An antibody Fv against a DUF2190 family protein

The antibody covers a surface made mostly of loops, with a small contribution from strands, on a DUF2190 family protein from Sinirhodobacter populi. Nothing here is measured: every structure and outcome is a computed prediction.

Target sequence: MKNYLYSGDSLYLPVDFDAKAGDVVVAGKLVGVASADATAGDRVVLVTRGVFWINKTANDVFAIGDAVYWNATTKRATATATGNALIGVATEPAVASASVIQVKVG

Starting Fv: VH: QVQLVQSGAEVKKPGASVKVSCKASGYTFTDYLIHWVRQAPGQGLEWMGWINAYNGETNYTQMFQGRVTMTRDTSISTAYMEVSRLRSDDTAVYYCARPGPGKGSGGSFAVWGKGTTVTVSS VL: QSALTQPPSASGSPGQSVTISCTGTSSDVGNIAAVSWYQQHPGKAPKLMIYEDSKRPSGVPDRFSGSKSGNTASLTVSGLQAEDEADYYCSSLAADDAYVFGGGTKLTVL

The predicted pose of the binder on its target:
């Protein structure tokens, strides 16, 4: 196959904000987790496939298989779809008091 | 039946502290946050903060930072809210509240205590 | 001033409809989110009437409806009845998992 480039499980892409390792990065329809710190305008390796602990919006509740959205203002996973990008699917339940949620990205 | 039962009314002098209790029943206490909301006479509702009943993490509104302490005792399913260095304008009804249980209801206060009146007078 | 602005009062006659607005600022709170509405009669704790912008808890009559457009949420009470006379508060999720209430609206049934 002459048009194969690489697996796409990681992408080397620019970020438009100062990112820290472990930050969720949303670029249009692409969702990834920053593998390292990067300054706005620089490229960073984004891990686009995996299960991650992501900080959860307080009081939000998730069941396994629920869609998980990203609130870019609060930098937290949320159950609220409106105004927030889809980032993956919950792989473990999270009660209202849970601080983090396990999210399958990709 | 989900309930939040608050301690009785308090009368305090300026400079004192008050500690209000909120005993939860009918649900798993450690699955939720407990919010505290106050209402001065003739005034609106004012959100004070929350405590995470599982791990004890708190989040206070800036106005109360340094004067409020929220705690909980998971063995008796009870949350506490203490205000120190009381002033006359701390006179209010203090409510505890719990969010709803379902997906999408976490931004709401579905269950309320009946309120605890705290009067601060000299 | 509150980060959520409500009119201080509203009124309507029995059987009519009244709409109460709740408007957020875009700078301090961000966009309003997960808007809830509470009814409070004198001497009583608030009662949740609407959550997640437009959903009604079990036991709340369908003449109470909520909506949101842009940074303004609305509570509409149709078929006004005498017992609807109360104070109404909106609330929104704010930054850092905080919450804010509107200043409240006194609804009078004429």
């Amino acid at each position: 196959m002459k048009n194969y480039l690489y697996s796409g499980d990681s992408l080397y892409l620019p970020v438009d904000f100062d990112a820290k390792a472990g930050d969720v990065v949303v670029a249009g329809k692409l969702v990834g987790v920053a593998s390292a710190d990067a300054t706005a305008g620089d490229r960073v390796v984004l891990v686009t496939r995996g299960v991650f602990w992501i900080n959860k919006t307080a009081n939000d509740v998730f069941a396994i298989g629920d869609a998980v959205y990203w609130n870019a203002t609060t930098k937290r996973a949320t159950a609220t779809a409106t105004g927030n990008a889809l980032i993956g699917v919950a792989t473990e339940p999270a009660v209202a008091s849970a601080s983090v949620i396990q999210v399958k990205v990709g | 039946q989900v309930q939040l039962v608050q301690s009785g009314a308090e009368v305090k002098k300026p400079g004192a502290s008050v500690k209000v209790s909120c005993k939860a029943s009918g649900y798993t206490f450690t699955d939720y946050l407990i919010h505290w909301v106050r209402q001065a006479p003739g005034q609106g509702l004012e959100w004070m903060g929350w405590i995470n009943a599982y791990n004890g993490e708190t989040n206070y509104t800036q106005m109360f930072q340094g004067r409020v302490t929220m705690t909980r005792d998971t063995s008796i399913s009870t949350a506490y809210m203490e205000v120190s260095r009381l002033r006359s304008d701390d006179t209010a009804v203090y409510y505890c509240a719990r969010p709803g249980p379902g997906k999408g209801s976490g931004g709401s206060f579905a269950v309320w205590g009946k309120g605890t009146t705290v009067t601060v007078s000299s | 001033q509150s980060a959520l602005t409500q009119p201080p009062s509203a009124s309507g006659s029995p059987g009519q409809s009244v709409t109460i607005s709740c408007t957020g600022t875009s700078s301090d709170v961000g966009n309003i989110a997960a808007v809830s509405w509470y009814q409070q009669h004198p001497g009583k704790a608030p009662k949740l009437m609407i959550y997640e912008d437009s959903k009604r808890p079990s036991g709340v009559p369908d003449r109470f409806s909520g909506s949101k457009s842009g940074n303004t949420a609305s509570l509409t009470v149709s078929g006004l009845q005498a017992e609807d006379e109360a104070d109404y508060y909106c609330s929104s999720l704010a930054a850092d998992d905080a919450y804010v209430f509107g200043g409240g609206t006194k609804l009078t049934v004429l």

Antibody residues are marked HC (heavy chain) or LC (light chain) and numbered sequentially along each chain; unmarked residues belong to the target. At the start, CDR-H1 and CDR-H2 meet the Val95–Ser97 loop, while HC His35, HC Trp50 and LC Tyr99 gather around Ala58 and Asn59. HC Lys103 forms a salt bridge with Asp66, and LC Asp97 with Arg76. Each round builds on the best design so far and is compared with it.

Round 1. HC Gly102Gln in CDR-H3 and LC Ala95Ser in CDR-L3 are together predicted to improve binding. The glycine grazes Val61, whereas the glutamine makes no lasting contact, and the new serine just reaches Thr74. Such faint contacts do not explain the gain. Both replacements are kept.

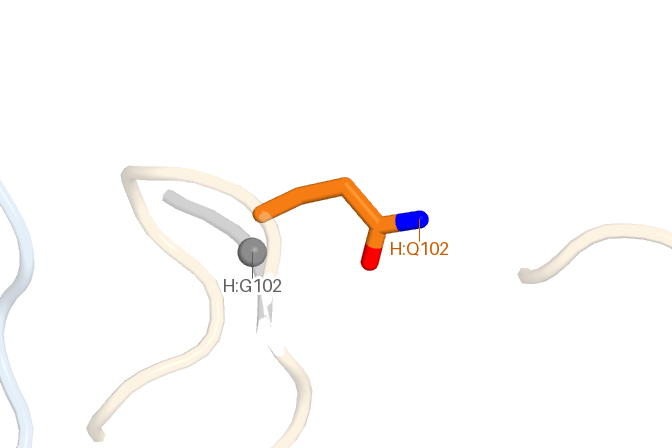
HC Gly102Gln, with no target residue near enough to draw; close-ups show the old side chain in gray, the new in orange and target residues in blue. Each close-up shows one of several predicted models, with close polar atoms joined by dashes; the text counts only contacts that most of the models share.

Round 2. HC Tyr32Val in CDR-H1 is predicted to destabilize the complex. The tyrosine rests against Ala96, but valine only brushes Ala96 and Ser97. A short, branched side chain probably covers this loop less well, and the tyrosine stays.

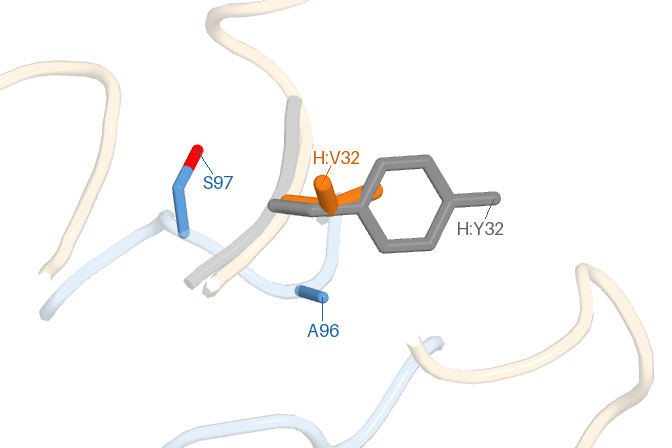
HC Tyr32Val beside target Ala96 and Ser97.

Round 3. With HC Gly107Asn in CDR-H3 and LC Asp96Ser in CDR-L3, predicted binding is about unchanged. The asparagine comes lightly against Asn59 and Asp60, where glycine has no regular contact, and the serine skims Thr74 as the aspartate does. Neither is adopted.

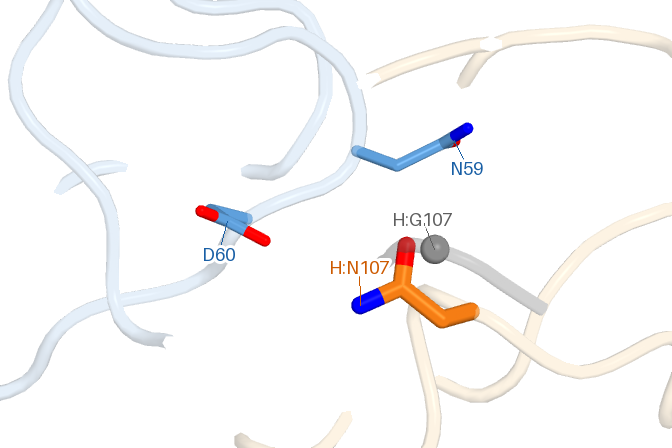
HC Gly107Asn beside target Asn59 and Asp60.

Round 4. HC Pro99Asp in CDR-H3 and LC Ala94Gly in CDR-L3 are predicted to impair binding severely. The proline lies against Asn59, while the alanine has no persistent contact. The variant cannot be placed reliably, so its contacts are unknown. A negative charge near Asp60 may be costly, though the glycine could also loosen its loop. Both are dropped.

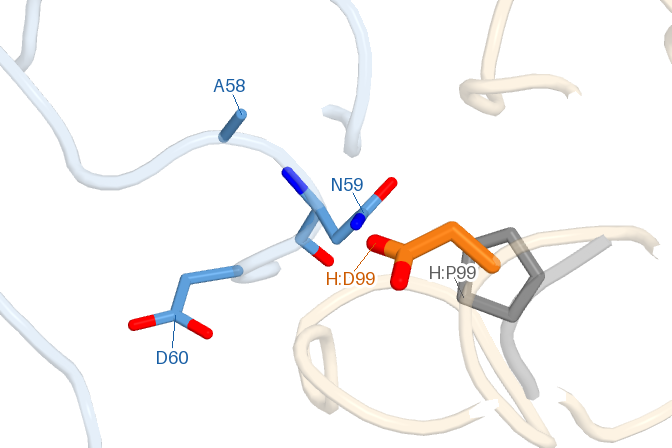
HC Pro99Asp, laid onto the earlier design's pose, with target Ala58, Asn59 and Asp60.

Round 5. The design with HC Pro101Ser and HC Gly107Ala, both in CDR-H3, is predicted to bind much worse and is discarded. The original residues offer only a glancing contact, from the proline to Val61, and the variant's position is uncertain. Trading away a rigid proline and a flexible glycine might reshape the loop.

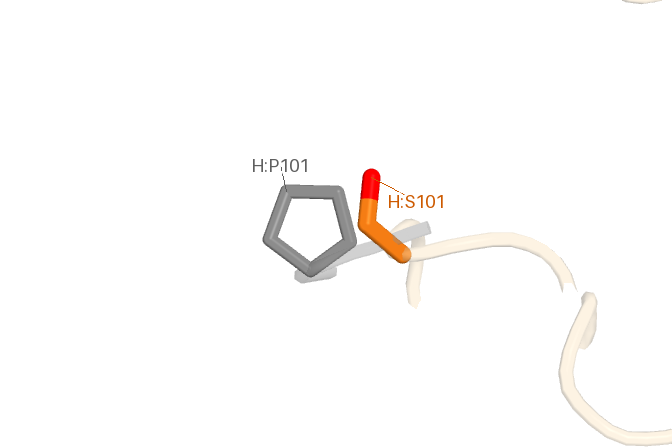
HC Pro101Ser, with no target residue near enough to draw.

Round 6. HC Asn52Ser and HC Tyr54Gly in CDR-H2 are predicted to destabilize the complex. The asparagine sits against Ser97 and hydrogen bonds to its backbone, with the tyrosine just touching the same residue. No dependable binding geometry emerges for the variant, but its smaller residues plausibly leave Ser97 less supported. The originals remain.

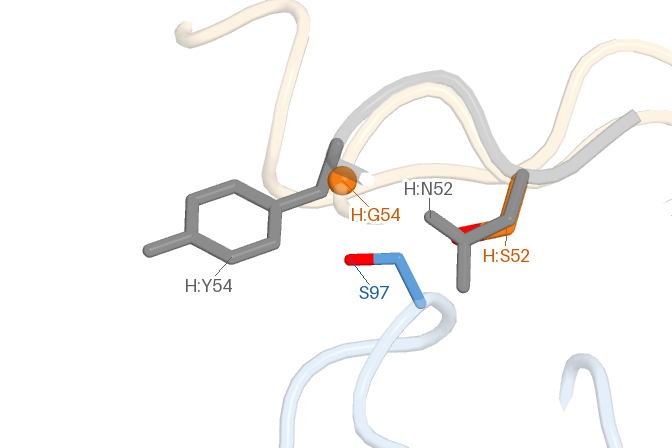
HC Asn52Ser and HC Tyr54Gly around target Ser97.

Round 7. Combining HC Tyr32Asn in CDR-H1 with HC Asn55Asp in CDR-H2 is predicted to impair binding. The pair removes the ring next to Ala96 and puts a charge at a position that grazes Ser99. The modelled placement is unreliable, although a short side chain at HC position 32 again accompanies a loss. Neither is kept.

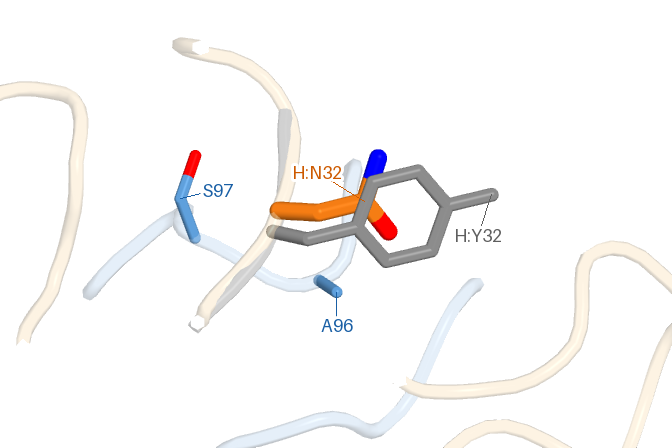
HC Tyr32Asn beside target Ala96 and Ser97.

Round 8. HC Leu33Ile in CDR-H1 and HC Pro99Asp are predicted to destabilize the complex greatly. Leucine and proline contact Ser97 and Asn59 respectively, and their replacements yield no trustworthy model of the interface. The aspartate is the common suspect with round 4, but it is never tested alone. The pair is rejected.

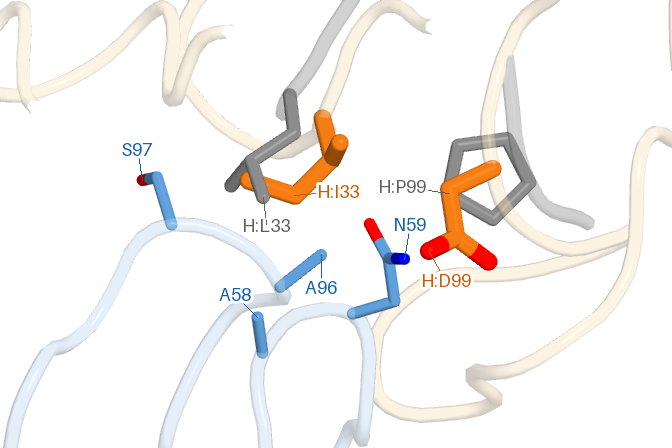
HC Leu33Ile and HC Pro99Asp, laid onto the earlier design's pose, with target Ala58, Asn59, Ala96 and Ser97.

Round 9. HC Gly100Thr in CDR-H3 is predicted to stabilize the complex and is carried forward. Neither residue makes a lasting target contact, yet HC Leu33 now nestles against Ala58 and Asn59, and HC Lys103 against Val61. Threonine restricts the backbone more than glycine, so it may act indirectly, holding the loop in a shape that seats these residues better.

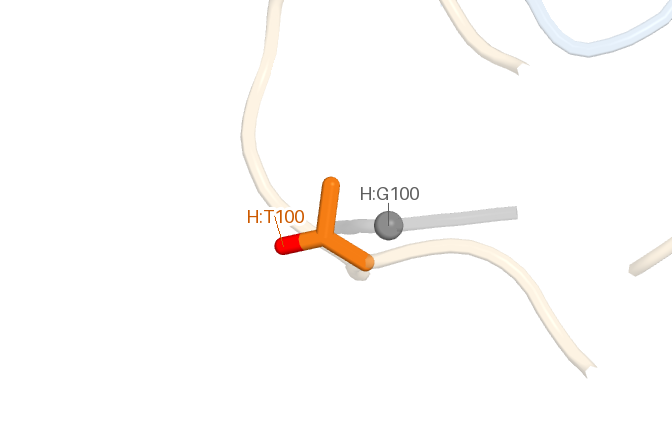
HC Gly100Thr, with no target residue near enough to draw.

Round 10. HC Tyr32Phe with HC Pro99Thr is predicted to bind better, giving a new best design so far. Old and new residues alike make only light contact, HC position 32 with Ala96 and Ser97 and HC position 99 with Asn59. Elsewhere, HC Leu33 loses Ala58, and the backbone of LC Ser95 loses a hydrogen bond to Asn71. The contacts leave the gain unexplained, though the tyrosine hydroxyl appears dispensable.

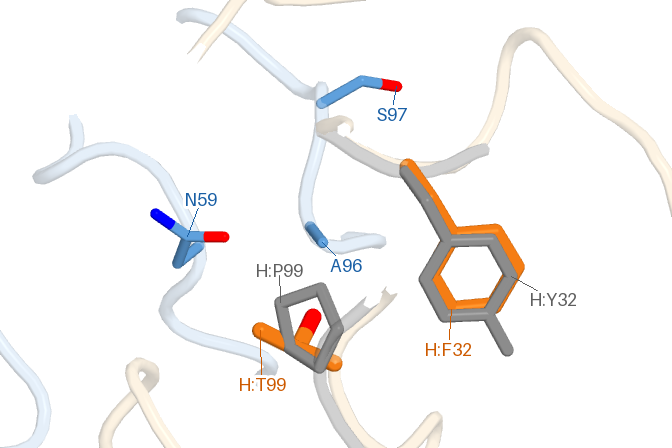
HC Tyr32Phe and HC Pro99Thr with target Asn59, Ala96 and Ser97.

Round 11. HC Lys103His in CDR-H3 and LC Ser95Gly in CDR-L3 are predicted to improve binding. The lysine touches Val61 and Asp66, forming a salt bridge with the latter. Histidine keeps both contacts, hydrogen bonds to Asp66 instead, and also lies against Phe62 and Ala63. Its flat, polar ring seems suited to a nonpolar patch bordered by an acid. The glycine gives up a faint touch on Thr74, and its share of the gain is unknown. Both are kept.

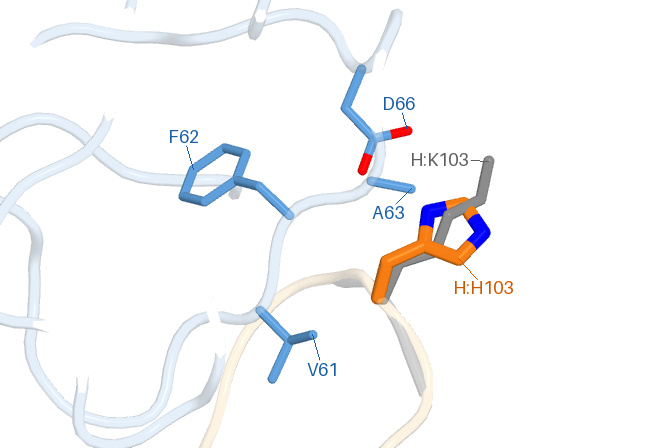
HC Lys103His with target Val61, Phe62, Ala63 and Asp66.

Round 12. HC His103Met and HC Gly104His in CDR-H3 are predicted to impair binding. Methionine still touches Asp66 but cannot donate the hydrogen bond, and it loses Val61, Phe62 and Ala63. The new histidine retains the backbone bond to Val61, leans on that residue and bonds to the Asn59 backbone. HC Thr99 gains a bond to Asn59 and HC Ser105 meets Ala79 and Thr80, while HC Gly106 loses its bond to Asp60. The additions apparently fail to repay the losses, and the pair is dropped.

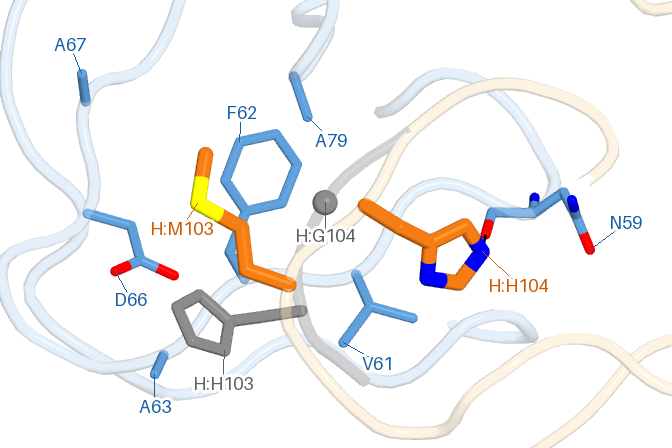
HC His103Met and HC Gly104His with target residues including Asn59, Val61, Phe62, Ala63 and Asp66.

Round 13. With HC Leu33Asn and HC Gly104Ser, the Fv is predicted to bind far worse. Leucine spans Asn59, Ala96 and Ser97, whereas asparagine hydrogen bonds to Asn59 and abandons the other two. The serine preserves the backbone bond to Val61, and LC Asp97 gains contact with Ala58. Losing the nonpolar bridge between two target loops is a likely cause, though the serine may contribute. Neither is retained.

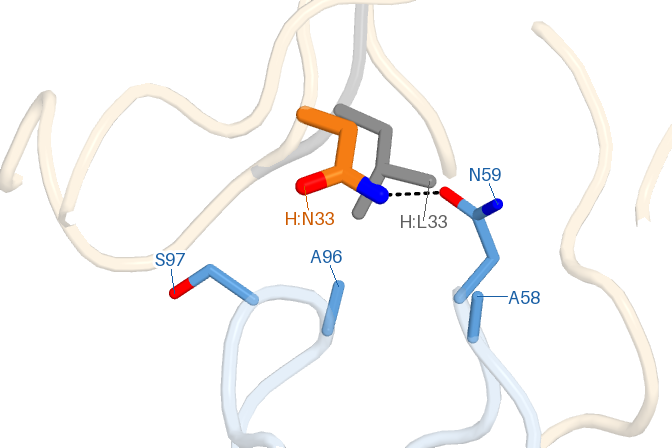
HC Leu33Asn with target Ala58, Asn59, Ala96 and Ser97.

Round 14. HC Thr30Ser and HC Phe32Met in CDR-H1 leave the predicted stability of the complex much the same. The hydrogen bond from HC position 30 to Ser97 uses the backbone and survives. Methionine settles against Ala96 more closely than phenylalanine, suggesting that a long nonpolar chain can stand in for a ring. HC Thr99 gains a bond to Asn59 and LC Asp97 a contact with Ala58, without net benefit. The best design so far stands.

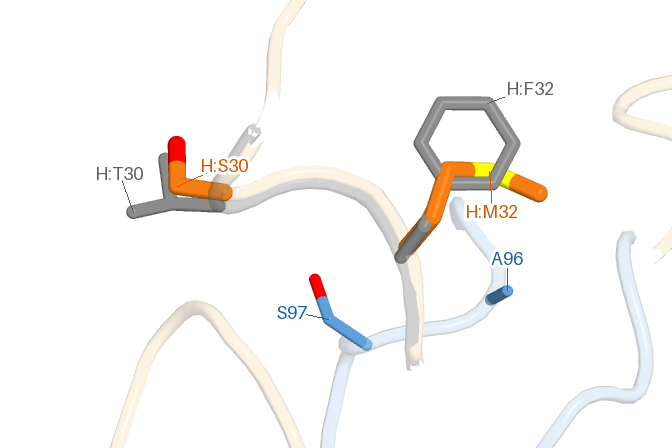
HC Phe32Met and HC Thr30Ser beside target Ala96 and Ser97.

Round 15. HC Thr30Asn and HC Gly104Asp are predicted to destabilize the complex. Their backbone bonds to Ser97 and Val61 persist, but HC His103 slips off Val61 and HC Ser105 loses its hydrogen bond to Thr80. Because these losses flank HC position 104, a side chain there may disturb the loop. Both replacements are discarded.

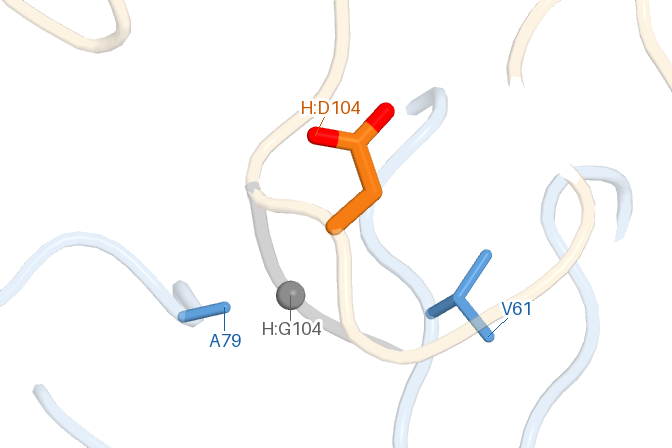
HC Gly104Asp with target Val61 and Ala79.

Round 16. HC Thr99Val is predicted to bind worse and is not kept. Both residues only brush Asn59 and Ala96, so the contacts do not account for the difference. Valine has nearly the same shape with a methyl in place of the hydroxyl, which suggests that the hydroxyl is useful here.

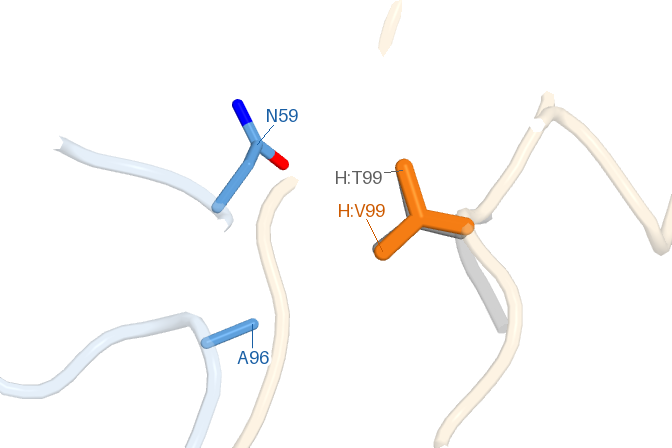
HC Thr99Val with target Asn59 and Ala96.

Round 17. HC Thr99Asn with HC Gly107Ala is predicted to impair binding. Asparagine sits more firmly against Asn59 than threonine does, while alanine loses the glycine's slight touch on it. HC Leu33 gains Ala58, HC Ser105 gains Ala79, and the HC Gly106 backbone bonds to Asn59. These added contacts do not explain a loss; the alanine, shared with round 5, may strain the loop. Neither is adopted.

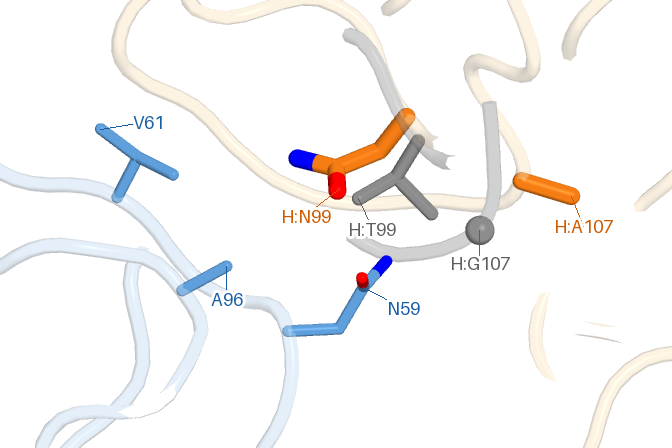
HC Thr99Asn and HC Gly107Ala with target Asn59, Val61 and Ala96.

The best design overall comes from round 11. It carries HC Tyr32Phe, HC Pro99Thr, HC Gly100Thr, HC Gly102Gln, HC Lys103His and LC Ala95Gly. Its interface is modelled with confidence, and it is predicted to bind far better than the starting Fv.

Final Fv: VH: QVQLVQSGAEVKKPGASVKVSCKASGYTFTDFLIHWVRQAPGQGLEWMGWINAYNGETNYTQMFQGRVTMTRDTSISTAYMEVSRLRSDDTAVYYCARTTPQHGSGGSFAVWGKGTTVTVSS VL: QSALTQPPSASGSPGQSVTISCTGTSSDVGNIAAVSWYQQHPGKAPKLMIYEDSKRPSGVPDRFSGSKSGNTASLTVSGLQAEDEADYYCSSLAGDDAYVFGGGTKLTVL

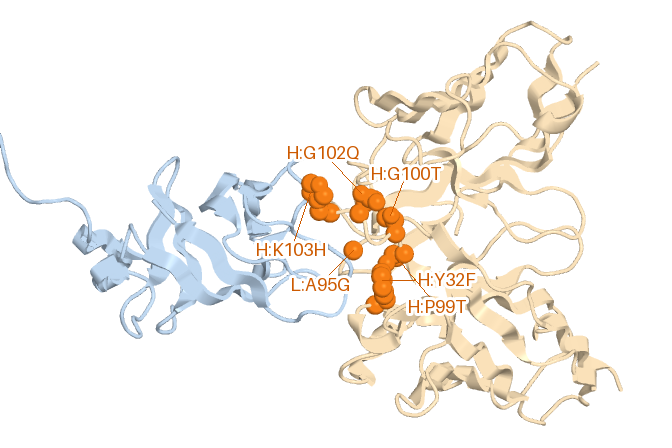
The final complex, with the target in pale blue, the Fv in pale orange and side chains that differ from the start as orange spheres.

The predictions favor a binder that holds both the Ala58–Ala63 and Val95–Ser97 loops, with nonpolar HC Leu33 bridging them. The first loop takes aromatic packing from HC Trp50 at Ala58, hydrogen bonds from HC His35 and LC Tyr99 at Asn59, and backbone bonds from HC Gly104 and HC Gly106. The second takes backbone bonds from HC Thr30 and HC Asp31, a hydrogen bond from HC Asn52, and a ring or long nonpolar side chain at HC position 32. HC His103 covers Val61–Ala63 while bonding to Asp66, HC Ser105 bonds to Thr80, and acidic LC Asp97 pairs with Arg76. Threonine is favored at HC positions 99 and 100 despite little direct contact.

The predictions argue against valine at HC positions 32 and 99. From paired replacements, and so less certainly, they also disfavor asparagine at HC 32 or 33, smaller residues at HC 52 and 54, aspartate at HC 99, methionine at HC 103, alanine at HC 107, and giving up HC Gly104.